Q: What chemical problem does this site on the DUF3237 domain-containing protein from Oscillospiraceae pose?

A: Its strands and loops mix greasy side chains with charged and polar ones. A binder has to cover the former without leaving the latter short of hydrogen-bond partners.

Q: The target sequence is: MTELIVTINVTTYDAYMFDSENSRVVMIPFSGVAEGNYFAGKTIADGIDTQITAGGSFTLSARYMLEGTDRSGEKCRLFIENNGTSLDNCVPKIYTDSKELAFLESARLTADVECVANGVVVRIYMHS
The starting 64-residue minibinder is: MERNIIVEYEGKTYDAEEFLKLLKREMSPSDARYQVLYNLVWLGLRFGGEFEIPKLDVRIYEAE

In silico complex, binder last:
Amino acid sequence: MTELIVTINVTTYDAYMFDSENSRVVMIPFSGVAEGNYFAGKTIADGIDTQITAGGSFTLSARYMLEGTDRSGEKCRLFIENNGTSLDNCVPKIYTDSKELAFLESARLTADVECVANGVVVRIYMHS
Amino acid sequence: MERNIIVEYEGKTYDAEEFLKLLKREMSPSDARYQVLYNLVWLGLRFGGEFEIPKLDVRIYEAE
Repeated sequence: MTELIVTINVTTYDAYMFDSENSRVVMIPFSGVAEGNYFAGKTIADGIDTQITAGGSFTLSARYMLEGTDRSGEKCRLFIENNGTSLDNCVPKIYTDSKELAFLESARLTADVECVANGVVVRIYMHS
Repeated sequence: MERNIIVEYEGKTYDAEEFLKLLKREMSPSDARYQVLYNLVWLGLRFGGEFEIPKLDVRIYEAE
């Protein structure tokens, strides 16, 4: 069974990078607005997508914290870490101070990342 | 290095130079796709090999 947990509309507006003989490092700040039945809110500070190309491989890691409300209407925070070796194989992990959403910390989650102009739409699903 | 890298992107074929020009023309550096695609070309030019991102309909490989 697959259930949509949250949709996050991400806006990227800059990129900071360097190249060396051995690596390329890119840091992309972003803001996000989350919507869904489980949680609605927005990033409390810029998230960062870090992309590293080294040793013949490529990784992405996005880390961000959102503040909003859970299904009970209680204010809470989510921290989301989404890691992968391509846009197609990212695995999200969620941490939260919401008792209502605490089950997400041990849930089997996937993320679908849709590229749009100046950002992405991230859809996080739980599988049971 | 003078690796002959071929990029297949959205059903079309480019060499590395043509593809990087396309990226600069079509996208800003803040576009989520720009840096990922640029990194893939960088990886191919520096290390060779074959890489793909199916979600972006892109494949990069070294020409024979």
What kind of evidence is there?

A: All structures and outcomes here are computed predictions, with no experimental measurements behind them. Each variant is built on and compared with the reference, the best design so far. Mutations are always in the binder.

Q: What does N39->L do?

A: N39, in the binder's second helix, hydrogen-bonds to target R24 and Q51 and lies against F58. Predicted binding is weaker, and no reliable bound arrangement emerges. Leucine is similar in size but cannot make those bonds, which probably leaves the polar partners unsatisfied.

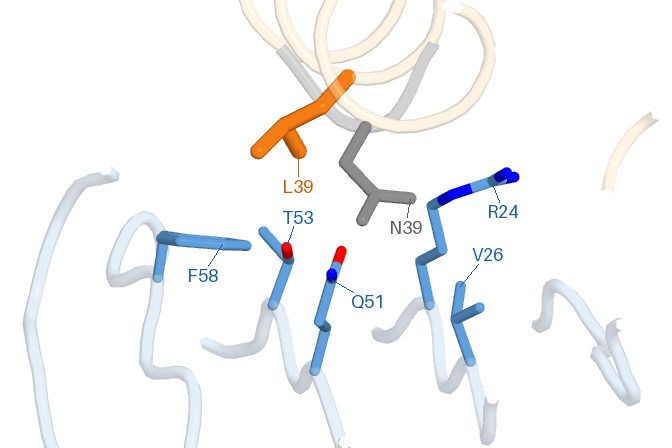
N39->L near target R24, Q51 and F58, with the old side chain gray, the new one orange and target residues blue. The close-ups each come from a single predicted structure, whose polar contacts are dashed; only those that persist from model to model count as bonds in the text.

Q: And Q35->H/L43->K?

A: On the same helix, Q35 hydrogen-bonds to target R24 and touches M17, V26 and I28, while L43 covers target T53, G56 and S57. The pair is predicted to be tolerated. H35 trades the R24 bond for contact with target A15. K43 keeps leucine's partners, perhaps through its long carbon stem.

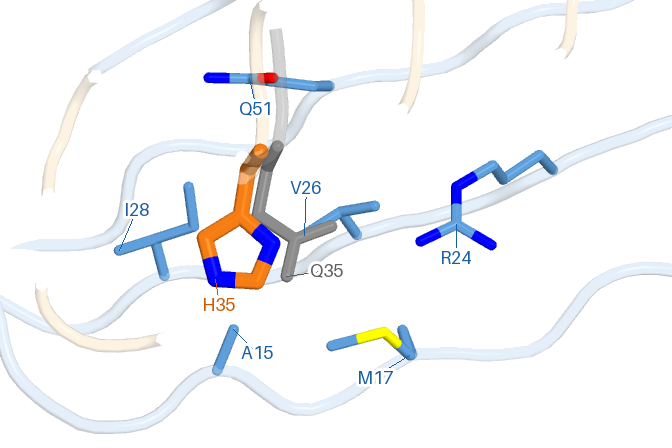
Q35->H with target A15, M17, R24, V26 and I28.

Q: What about L56->D?

A: This loop leucine rests on target L87. Predicted binding is essentially unchanged. D56 finds no lasting partner, while binder L40 picks up target F58, so the leucine contact seems dispensable.

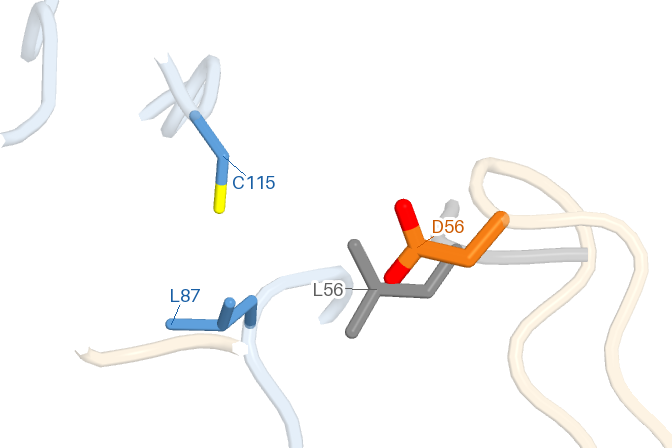
L56->D near target L87 and C115.

Q: How does P54->K fare?

A: P54, in the same loop, only grazes target D88. The variant is predicted to bind much more tightly and becomes the reference. K54 lies against D88 and forms a backbone hydrogen bond with it. Replacing proline frees a backbone NH and loosens the loop, either of which could help, as could positive charge near an aspartate.

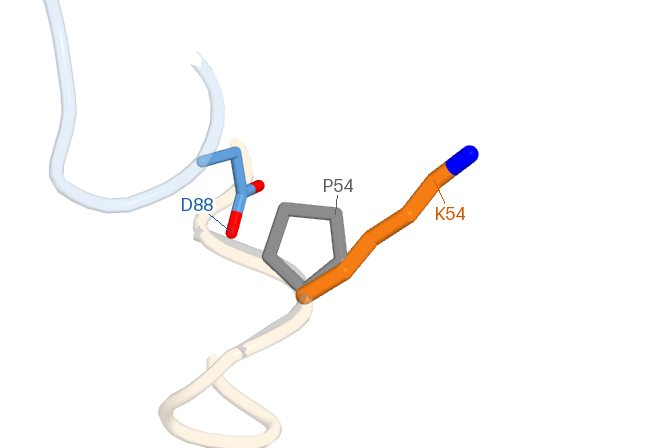
P54->K beside target D88.

Q: What happens with S30->D/L56->E?

A: Binder loop residue S30 makes a backbone hydrogen bond with target T12 and touches Y13; L56 meets target L87. The pair is predicted to be severely damaging, with no dependable docking. Since an acid was tolerated at 56, suspicion falls on D30, perhaps repelled by target D14, but neither mutation is tested alone.

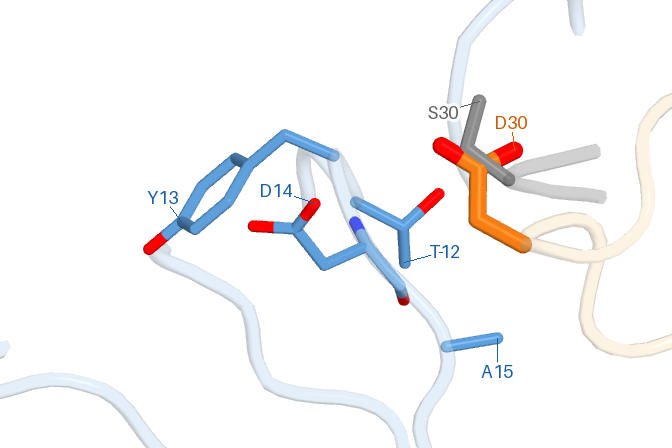
S30->D with target T12, Y13, D14 and A15.

Q: And F47->V?

A: This helix phenylalanine spreads across target A54, G55 and G56. The variant underperforms in silico. Valine reaches only G56. Glycines leave the backbone exposed, and a broad ring probably covers it better than a short branch.

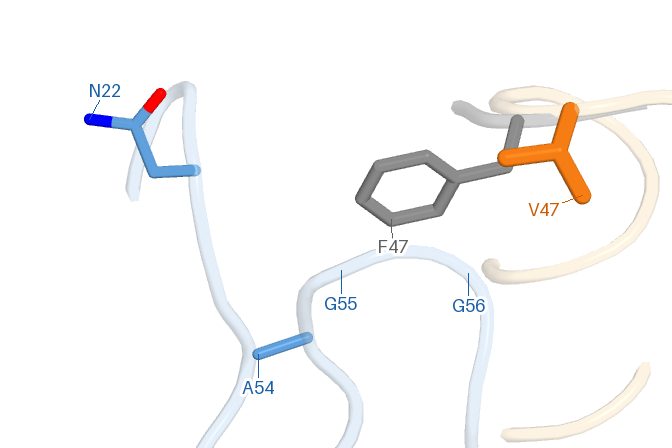
F47->V by target A54, G55 and G56.

Q: What about V36->P?

A: V36 sits within the helix, against target L87. Predicted binding is far weaker, and the model finds no convincing complex. Proline likely distorts the helix that carries most of the interface.

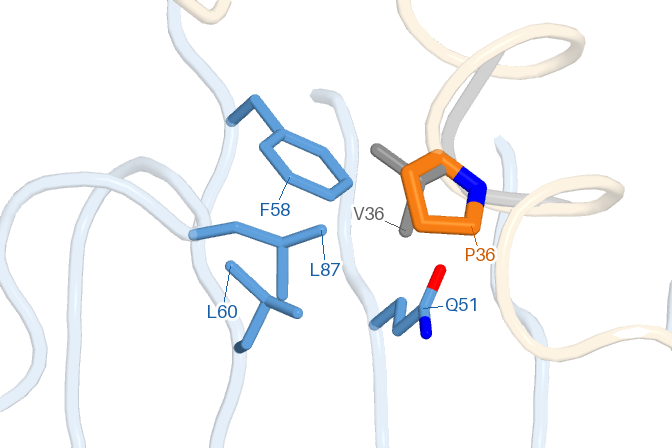
V36->P, laid onto the earlier design's pose, with target Q51, F58, L60 and L87.

Q: How does R46->Y compare?

A: From the helix, R46 hydrogen-bonds to the backbone of target S20 and E21. The variant is predicted to bind more weakly. Tyrosine makes no persistent contact, and binder W42 loses its hold on target D19. Arginine's flexible reach and hydrogen-bond donors seem better suited to this loop.

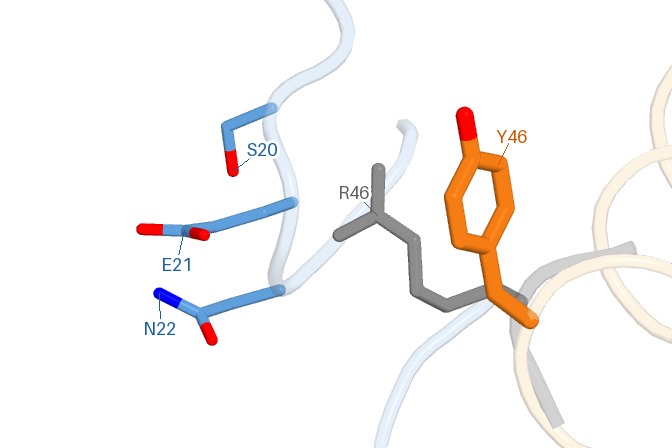
R46->Y near target S20, E21 and N22.

Q: What comes of A32->I/L43->F?

A: Helix residue A32 barely reaches target T12, C115, G119 and V120, while L43 lies over T53, G56 and S57. The pair outperforms the reference in silico and replaces it. I32 settles against target T12 and V120, and F43 exchanges S57 for F58. Fuller nonpolar packing is a plausible cause, though the credit cannot be divided.

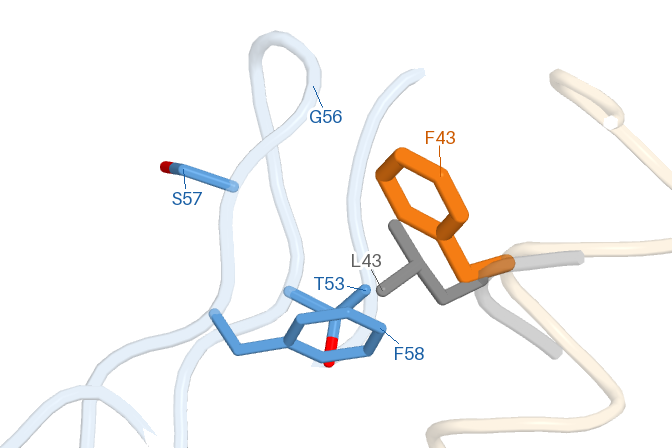
L43->F with target T53, G56, S57 and F58.

Q: And D31->L?

A: D31, in the loop before the helix, brushes target T12, V116 and N118. The mutation is predicted to be advantageous and is carried forward. L31 leans on target N118, I32 adds target I28 and D49, and V36 gains a backbone hydrogen bond with target Q51, although several contacts with F58 disappear. Shedding a charge may let this end of the helix nestle closer.

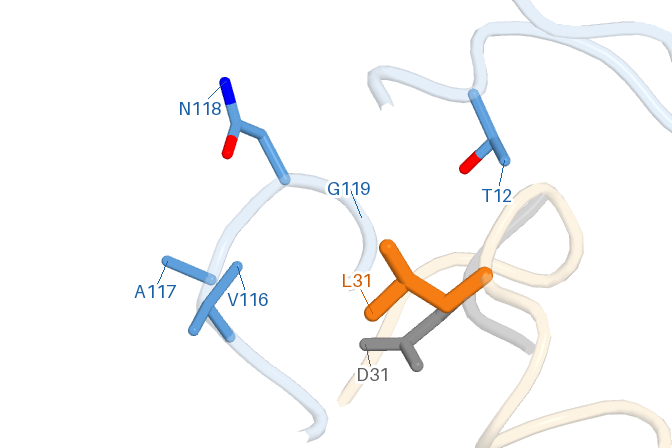
D31->L near target T12, V116 and N118.

Q: What does K54->R do?

A: K54 holds target D88 through a backbone hydrogen bond. Predicted binding stays about level, so lysine remains. Arginine keeps that bond, suggesting that the particular basic side chain matters little.

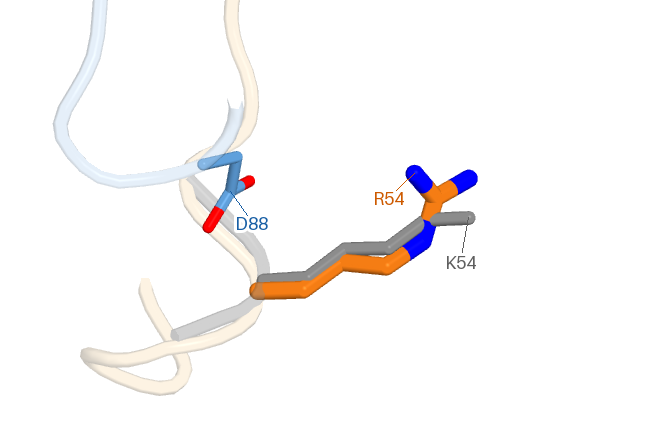
K54->R beside target D88.

Q: What about I32->Y/F43->L?

A: I32 contacts target T12, I28, D49 and V120, and F43 now covers T53, G56 and S57. The variant scores below the reference in the predictions. L43 keeps the same partners, but Y32 leaves T12 and I28 for L87 and C115, and binder V36 loses target Q51 and L87. Tyrosine may be too bulky here, though its effect is not isolated.

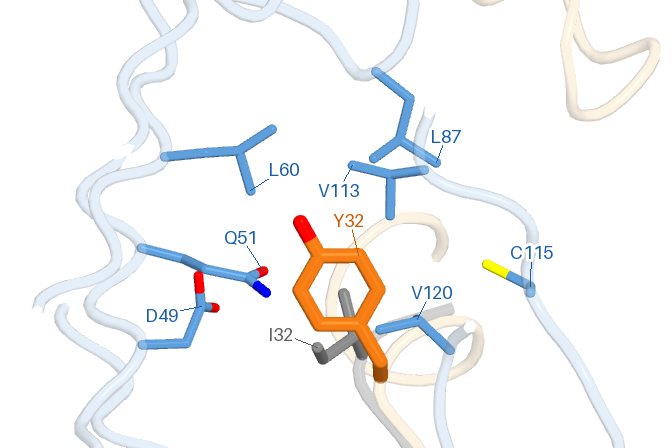
I32->Y with target D49, L87, C115 and V120.

Q: And I32->L/F47->W?

A: I32 has the partners just described, while F47 now touches only target G56. Computed binding hardly moves, and the reference stands. W47 spans target T53 through G56, but L32 touches just L87 and V120, and V36's bond with target Q51 goes. A gain at one position may offset a loss at the other.

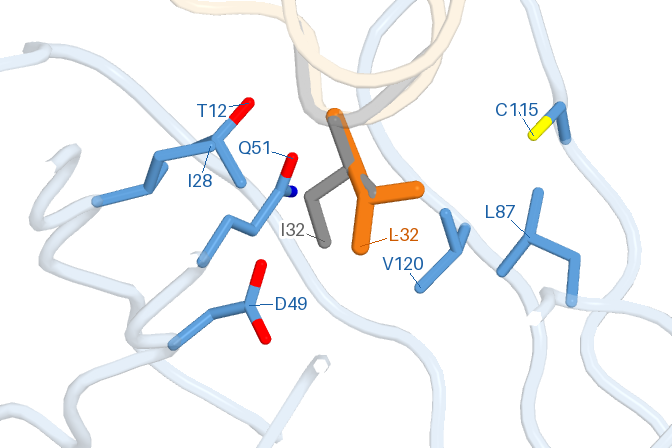
I32->L with target T12, I28, D49, L87 and V120.

Q: How does F43->L/F47->W do?

A: F43 lies on target T53, G56 and S57, and F47 on G56. Predicted binding is stronger, making this the reference. L43 preserves its position's contacts, while W47 covers target A54, G55 and G56. The wider ring is a likely contributor, though the smaller neighbor at 43 may also help.

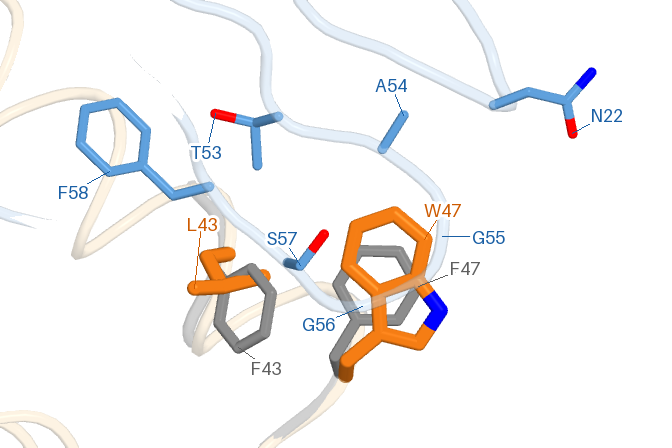
F43->L/F47->W with target T53, A54, G55, G56 and S57.

Q: What happens with Q35->A/R46->E?

A: Q35 hydrogen-bonds to target R24 and rests on V26 and I28; R46 by now only skims target S20 and E21. The variant is predicted to bind far more weakly. Both new residues scarcely touch the target, W42 loses target D19, and W47 loses target A54. Alanine probably leaves a gap, and glutamate may be repelled by target E21; either or both could be responsible.

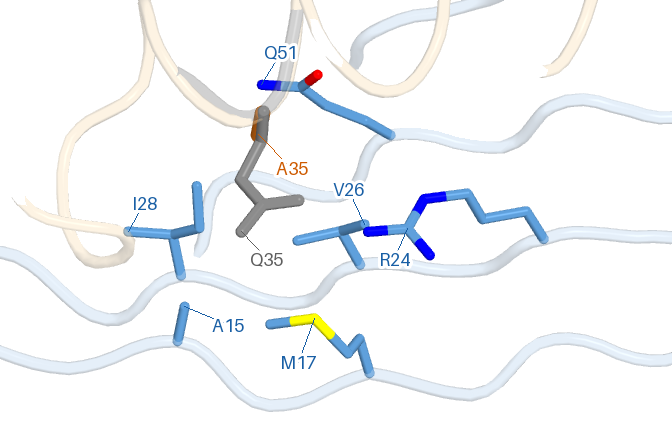
Q35->A with target R24, V26, I28 and Q51.

Q: And W42->F?

A: This helix tryptophan hydrogen-bonds to target D19 and lies against D19, S23, R24 and T53. The change is predicted to be roughly neutral, so tryptophan stays. Phenylalanine keeps the packing without the bond, suggesting that aromatic coverage matters more.

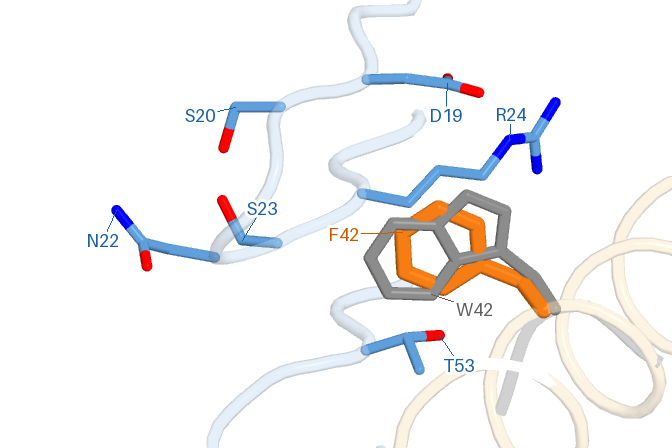
W42->F with target D19, S23, R24 and T53.

Q: Which design comes out best?

A: The one carrying D31->L/A32->I/F47->W/P54->K, with leucine restored at 43. Its modelled interface is confident, and it is predicted to bind much more tightly than the start.

Its sequence is: MERNIIVEYEGKTYDAEEFLKLLKREMSPSLIRYQVLYNLVWLGLRWGGEFEIKKLDVRIYEAE

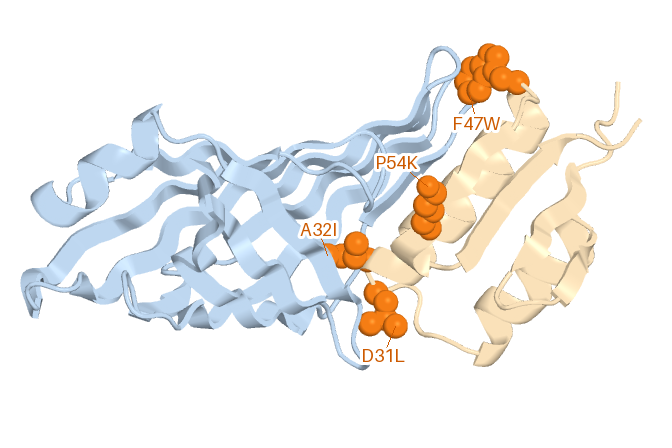
The final complex, with the target pale blue, the binder pale orange and side chains that differ from the start as orange spheres.

Q: What does this target want from a binder?

A: The predictions favor an unbroken helix with a polar center and nonpolar flanks. Binder N39 supplies hydrogen bonds to target R24 and Q51, supported by a side chain at 35 long enough to reach target V26 and I28. At one end, they favor leucine at 31 and isoleucine at 32, by target N118 and V120. At the other, they favor an aromatic at 42, arginine at 46 and a broad ring at 47 over target G55 and G56. Beyond the helix, lysine or arginine at 54 suits target D88, while positions 43 and 56 appear more forgiving.

They disfavor proline at 36 or 54, leucine at 39, tyrosine at 46 and a small side chain at 47. Acids at 30 or 46, alanine at 35 and tyrosine at 32 also merit caution, although each appears only alongside another mutation.